# Designing a minibinder against a Phage Tail Protein X family protein

A surface that mixes nonpolar and charged groups poses two chemical problems at once. A binder must cover the nonpolar parts with side chains of matching shape, and it must offer partners to any charges it shields from water. The site considered here, on a Phage Tail Protein X family protein from Nocardiaceae, is such a surface. The target sequence may represent one domain of that protein.

Target sequence: MIKTHTVVAGDTLSAIAKRFYGQAALFDLIAAASGVRDPDLIQIGMVLIIPEVSRKHTVVDGETLSGLAGHFYHPQNSHLFPLIAAANGISDPDEIQTGQVLIIPGIVYKVVSGDTLSKLAKRFYGDETLFPLIADANEIANPDVIRVGQELIIPRRARR

Starting binder, 64 residues: SLTPSQERVYERAKDLFKQAKKNGDRVLLEALIMQLHFMKGKSKDTKFSELLDMVEKALEELEQ

This is the structural model for those sequences.
Amino acid sequence: MIKTHTVVAGDTLSAIAKRFYGQAALFDLIAAASGVRDPDLIQIGMVLIIPEVSRKHTVVDGETLSGLAGHFYHPQNSHLFPLIAAANGISDPDEIQTGQVLIIPGIVYKVVSGDTLSKLAKRFYGDETLFPLIADANEIANPDVIRVGQELIIPRRARR
Amino acid sequence: SLTPSQERVYERAKDLFKQAKKNGDRVLLEALIMQLHFMKGKSKDTKFSELLDMVEKALEELEQ
């Protein structure tokens, strides 16, 4: 199931973050993922993306956000470092420091014409045979049945 | 106006936007939207908000 939340009367991003993550202070992850700049101005009917908060990473010497994006999202996706920067409130991606703890967000991917789960697995894992990881995470019984506009969680894979 | 650091971030975001448009890369467009939302709140300059509007429009057009 894709994790989204439609804003209703009385919602705040802090309360939503507390509900989904147990931590009100994580509202910035929802704001960043949902394109919300002012957390106090969410409107009824607005659809919020609830990113899977799954991995913390402690920066070691010599790492860059681009390198981390290539590591966690596959080397061909190193240009996705803005996702990590946004999720962690980083104004200058070149100024991460050894010992800094980063949240590495999961990717929510919206299906377009021509997509298959195996092509997505090739993009995000480098191995199209890993499409069952995407199917399982999204409870897709038939991997051949994805539709344009469907949103998919791309689970991170621990690589060895 | 933007600080030198903010100008570097802005120029890189513009380059990534051109790349994402050329390649139809929706994931990169969404990543840029998140970054640009964060950055527009750090400056009174309108460059980040103007680029954000352009990126959001490009993403909408890909989703037809």

All structures and outcomes below are computed, and none is measured at the bench.

The starting binder meets the target with two helices and the loop between them. From the first helix, S5, R8 and R12 reach an acidic target loop carrying D92 and D94. The second helix lies along a largely nonpolar stretch of the target, from L80 to I90. Each mutant is built on the running best and compared with it.

## Mutant 1: position 16

Changing L to F at position 16 is predicted to weaken binding. In the binder's first helix, L16 rests against the target's F81 and P82. Phenylalanine is also hydrophobic, yet the mutant has no reliable placement on the target. A rigid, flat ring may fit this spot less well than branched leucine.

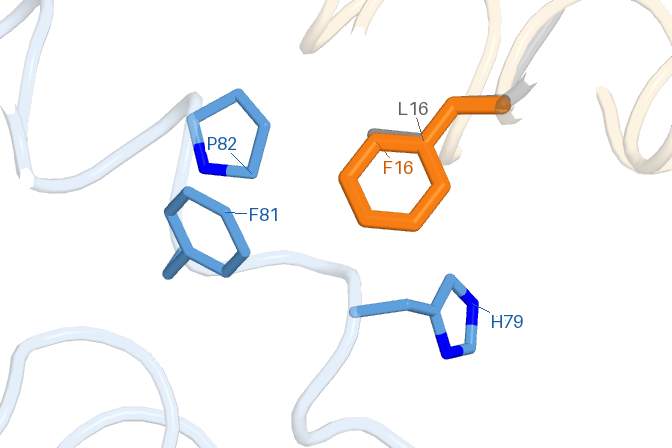
L to F at position 16 beside the target's H79, F81 and P82, with the old side chain in gray, the new one in orange and target residues in blue. The close-ups each come from a single predicted structure, whose polar contacts are dashed; the text goes by what most predictions agree on, which may be fewer bonds.

## Mutant 2: position 8

With R to M at position 8, the modelled interaction gets much weaker. R8, in the first helix, forms salt bridges with the target's D92 and D94. Methionine is long and flexible but uncharged, and no dependable complex emerges. The likely cause is that these aspartates lose a positive partner.

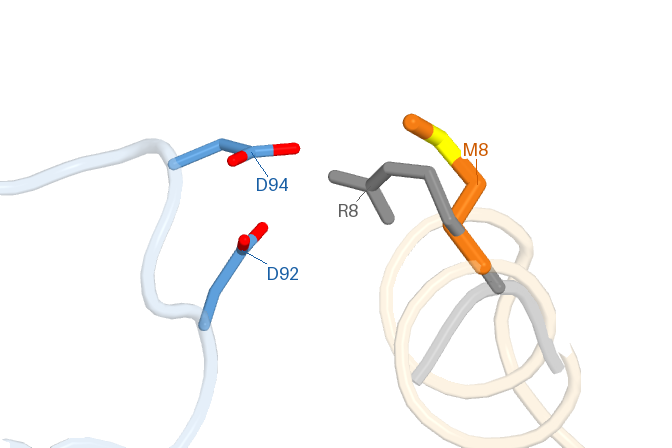
R to M at position 8, with the target's D92 and D94.

## Mutant 3: positions 31 and 41

A mutant combining A to I at position 31 with G to Y at position 41 underperforms in silico. Both sit in the second helix, where A31 touches the target's L83 and G41 has no consistent target contact. Both mutations add bulk, and the docking becomes uncertain. Crowding at position 31 is plausible, but the two effects cannot be separated.

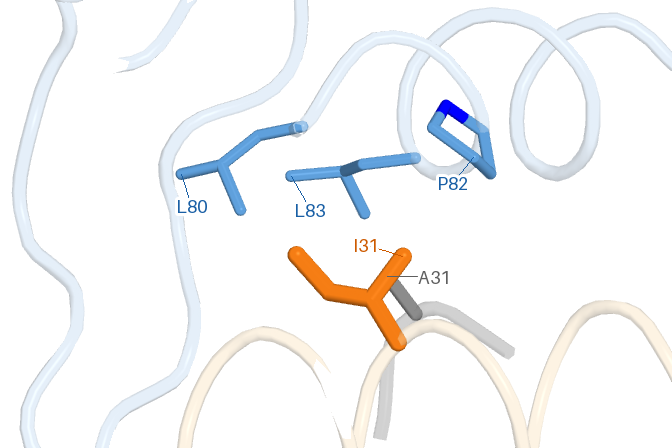
A to I at position 31, with the target's L80, P82 and L83.

## Mutant 4: position 19

Mutating Q to Y at position 19 is predicted to strengthen binding. The glutamine, in the first helix, makes no lasting contact with the target, whereas tyrosine lies against H79 in a target loop. Aromatic rings associate well with histidine, so the gain probably comes from extending the interface without displacing an existing contact. Y19 joins the running best.

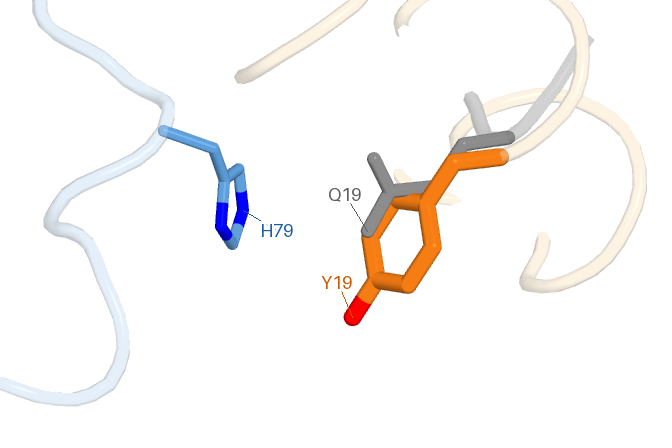
Q to Y at position 19, with the target's H79.

## Mutant 5: positions 12 and 38

Together, R to M at position 12 and F to P at position 38 rank far lower. R12 leans on the target's F81 and pairs with D94, while F38 covers the target's G89, I90 and S91. The mutant's position on the target is unresolved. It gives up a charge and an aromatic ring, and proline, which lacks a backbone amide hydrogen, may also distort the second helix.

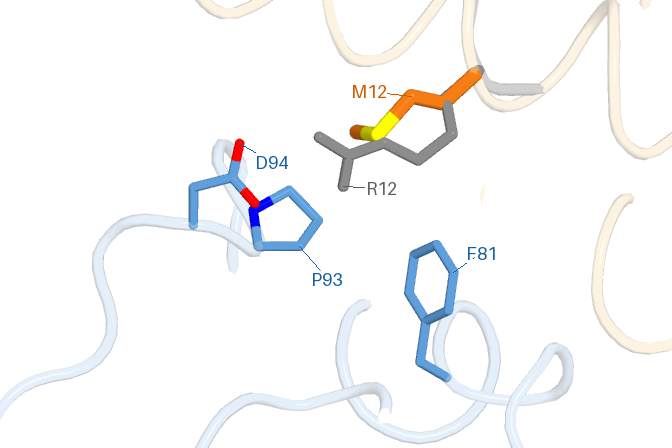
R to M at position 12, laid onto the earlier design's pose, with the target's F81, P93 and D94.

## Mutant 6: positions 8 and 39

The pairing of R to Q at position 8 with M to Q at position 39 is predicted to bind much more weakly. R8 normally engages the target's D92 and D94, and M39 touches the target's S91 from the second helix. No trustworthy arrangement remains. Glutamine can hydrogen-bond but cannot balance a negative charge, so losing R8 could suffice to explain the result, leaving the role of position 39 open.

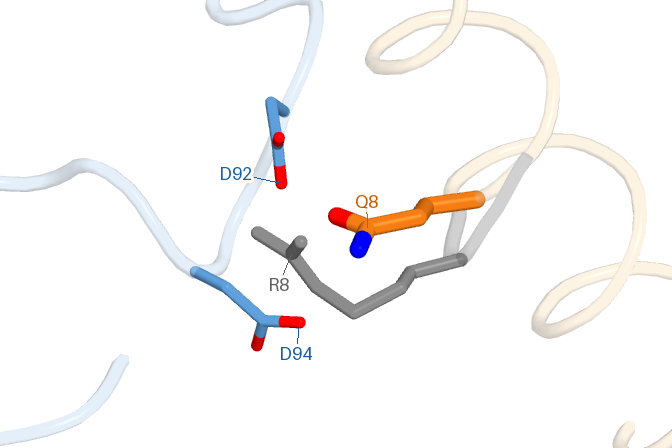
R to Q at position 8, with the target's D92 and D94.

## Mutant 7: positions 12 and 35

When R to M at position 12 accompanies Q to M at position 35, the modelled interaction gets weaker. M12 keeps the contact with the target's F81 and adds P93, but loses the salt bridge to D94. M35, in the second helix, touches the target's P82 just as glutamine does. The missing charge pair is the likeliest cost, although neither mutation is tested alone. Because M12 permits a defined complex here, the steeper fall of mutant 5 probably involves its proline.

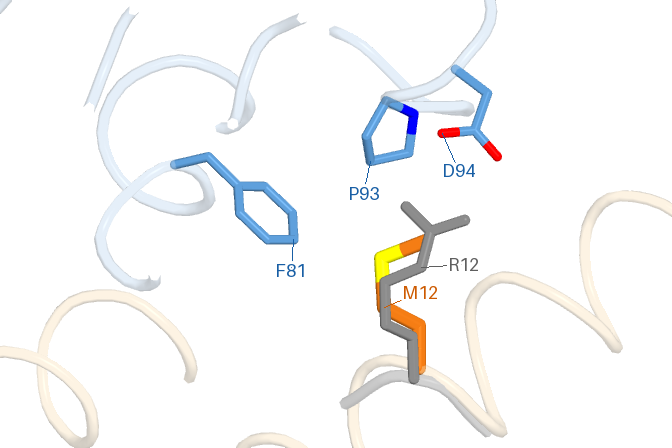
R to M at position 12, with the target's F81, P93 and D94.

## Mutant 8: positions 8 and 28

Introducing R to V at position 8 and L to N at position 28 is predicted to weaken binding sharply. Short, neutral valine cannot reproduce the salt bridges to the target's D92 and D94. Asparagine puts a polar amide in the second helix where leucine nestles against the target's H79 and L80. Either change could account for the poorly defined complex.

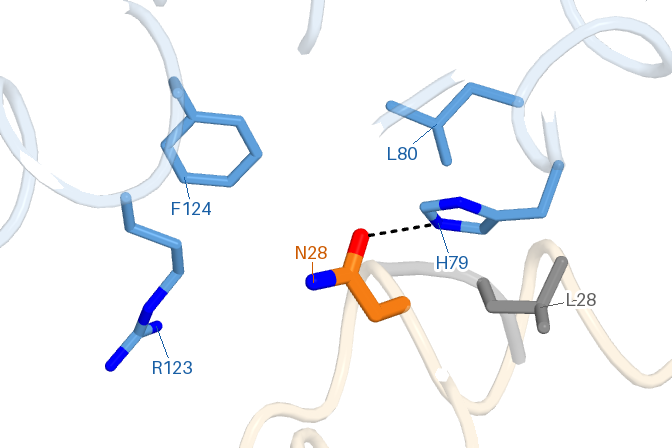
L to N at position 28, with the target's H79, L80, R123 and F124.

## Mutant 9: positions 5 and 38

The mutant carrying S to Y at position 5 and F to M at position 38 underperforms badly in silico. S5, early in the first helix, hydrogen-bonds to the target's D92, and F38 spreads over the target's G89, I90 and S91. No convincing placement survives. Tyrosine may be too large to take over from serine, or methionine may cover the loop less well than a flat ring.

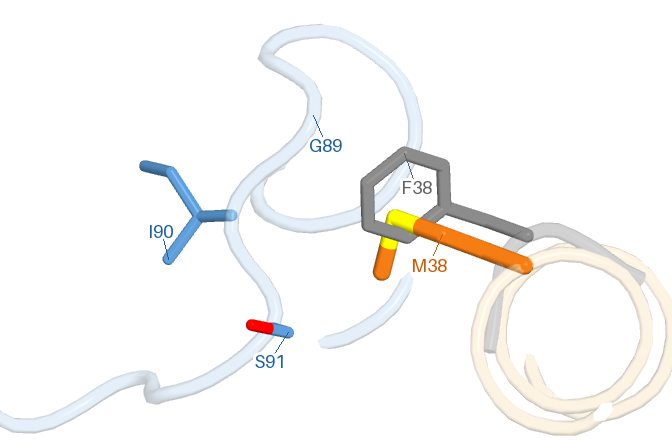
F to M at position 38, with the target's G89, I90 and S91.

## Mutant 10: position 5

On its own, S to K at position 5 ranks far lower. Lysine looks complementary to an acidic loop, but it replaces the serine that hydrogen-bonds to the target's D92, and the complex becomes too uncertain to assign new contacts. A short, well-placed hydrogen bond may be worth more here than a mobile charge.

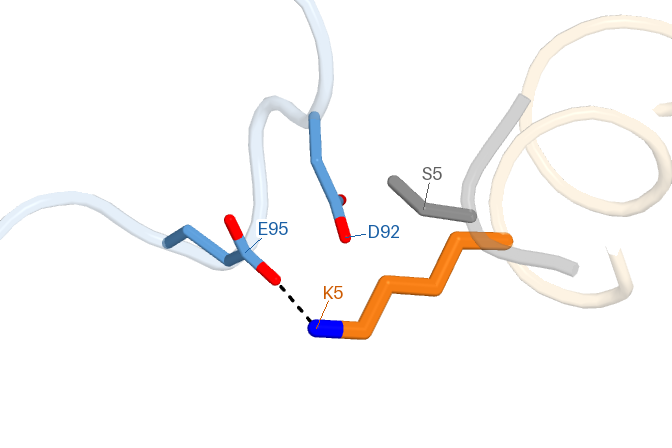
S to K at position 5, with the target's D92 and E95.

## Mutant 11: position 31

Replacing A with F at position 31 makes the modelled interaction much weaker. Alanine's methyl group already reaches the target's L83, and with phenylalanine the binder finds no clear seat. Considered alongside the isoleucine of mutant 3, this suggests that the helix lies too close to the target here to admit a large side chain.

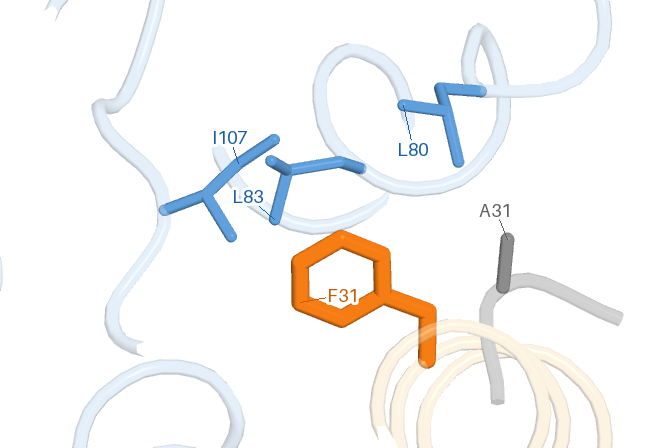
A to F at position 31, with the target's L80, L83 and I107.

## Mutant 12: position 30

The charge reversal E to K at position 30 outperforms the running best in silico. From the second helix, glutamate only grazes the target's V108, whereas lysine forms a salt bridge with the target's E151. The binder's E63 also gains a contact with the target's K110. Exchanging a like charge for an opposite one near E151 plausibly explains the gain, and K30 is carried forward with Y19.

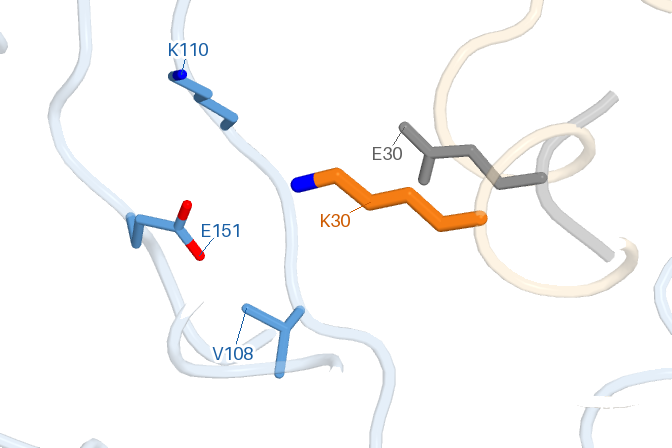
E to K at position 30, with the target's V108, K110 and E151.

## Mutant 13: position 5

With K30 now present, S to K at position 5 is predicted to weaken binding. This time the contacts can be read: lysine lies against the target's E95 and forms a salt bridge with it, while the hydrogen bond to D92 disappears. An exposed ion pair competes with water and restricts a flexible side chain, so it may not repay that loss.

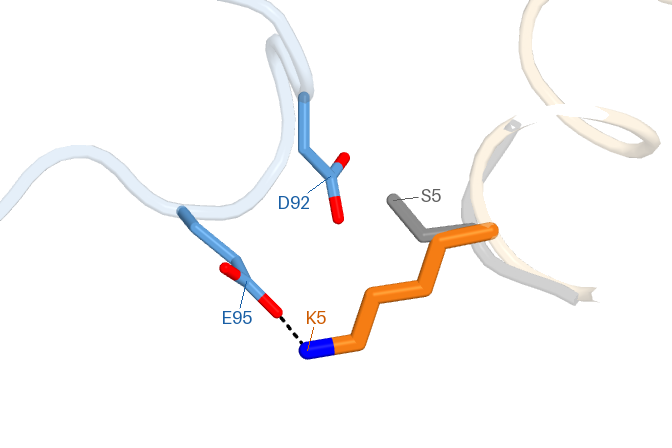
S to K at position 5, with the target's D92 and E95.

## Mutant 14: position 32

After L to V at position 32, the binder is predicted to bind far more weakly. L32, in the second helix, sits against the target's P82, which the shorter valine scarcely reaches. A gap in the packing is the probable cause, and valine's lower preference for helices may add to it.

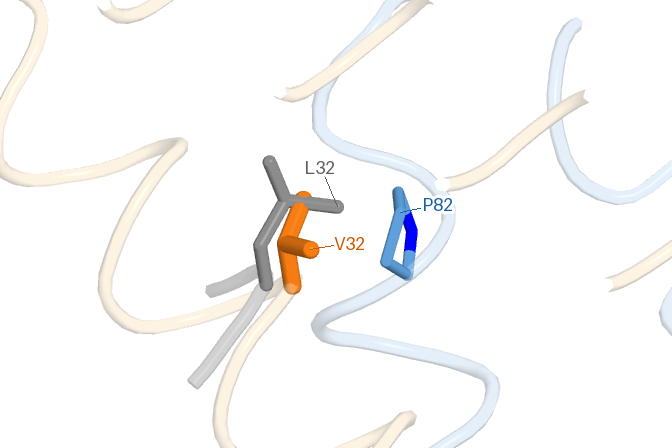
L to V at position 32, with the target's P82.

## Mutant 15: position 8

Substituting R to L at position 8 ranks much lower. Leucine suits a helix but offers no charge to the target's D92 and D94, and the docking again becomes unreliable. Methionine and leucine each underperform alone, as do glutamine and valine in double mutants. Their shared lack of positive charge is the simplest explanation.

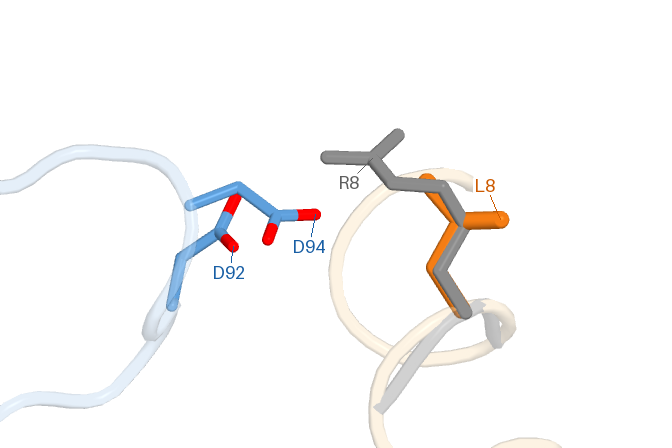
R to L at position 8, laid onto the earlier design's pose, with the target's D92 and D94.

## Mutant 16: positions 5 and 35

Combining S to K at position 5 with Q to W at position 35 is predicted to strengthen binding. K5 again trades the hydrogen bond to the target's D92 for a salt bridge with E95. Where Q35 touches only the target's P82, tryptophan spreads across F81, P82, A85, A86 and P93, and hydrogen-bonds to the backbone of I90. The binder's V9 also comes to rest on the target's D92.

Mutant 13 carries K5 alone on the same background and ranks lower, so the gain points to W35. Its indole seems to suit this hollow by offering both a broad nonpolar face and a hydrogen-bond donor. Both mutations are kept.

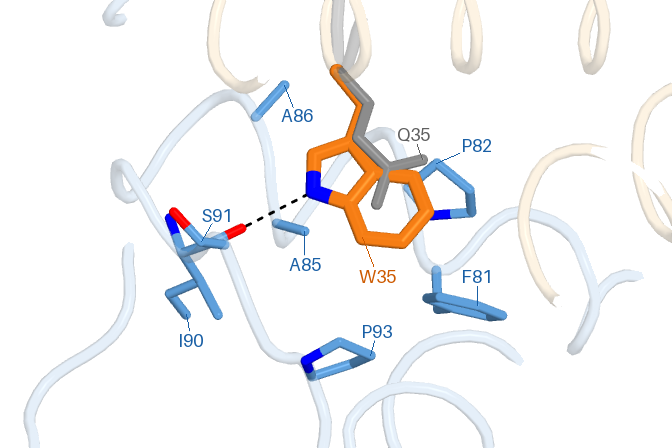
Q to W at position 35, with the target's F81, P82, A85, A86, I90, S91 and P93.

## The resulting design

Mutant 16 is the best design overall. It carries K5, Y19, K30 and W35, ranks far higher than the starting binder and has a confidently predicted interface. The contacts made by K30, E63 and L32 in earlier complexes are not evident in this one, so those particular pairings are less certain.

Final binder: SLTPKQERVYERAKDLFKYAKKNGDRVLLKALIMWLHFMKGKSKDTKFSELLDMVEKALEELEQ

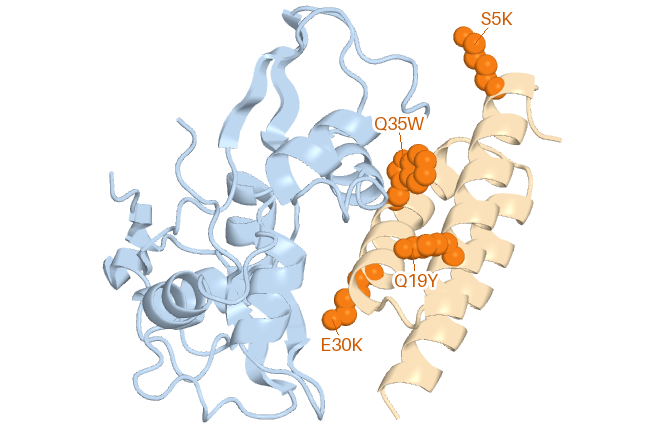
The whole final complex, with the target in pale blue, the binder in pale orange and side chains that differ from the start as orange spheres.

## What this target wants from a binder

At the target's acidic loop, the predictions favor arginine at binder position 8, paired with D92 and D94, and more tentatively at position 12, against F81 and D94. Lysine is preferred to glutamate at position 30. Added positive charge is not enough in itself, since lysine at position 5 underperforms serine when introduced alone.

Around the target's helix from F81 to A86, the predictions favor nonpolar side chains of closely matched size: leucine at binder positions 16 and 32, alanine at 31 and tryptophan at 35. Tyrosine at 19 extends the interface to the target's H79. The binder's D25, R26, V27, L28, M34, F38 and M39 also contact the target throughout, though none is tested alone.

The changes to avoid, on these predictions, are removing the charge at position 8, enlarging position 31, shortening position 32, placing phenylalanine at 16 and, probably, putting proline in the second helix.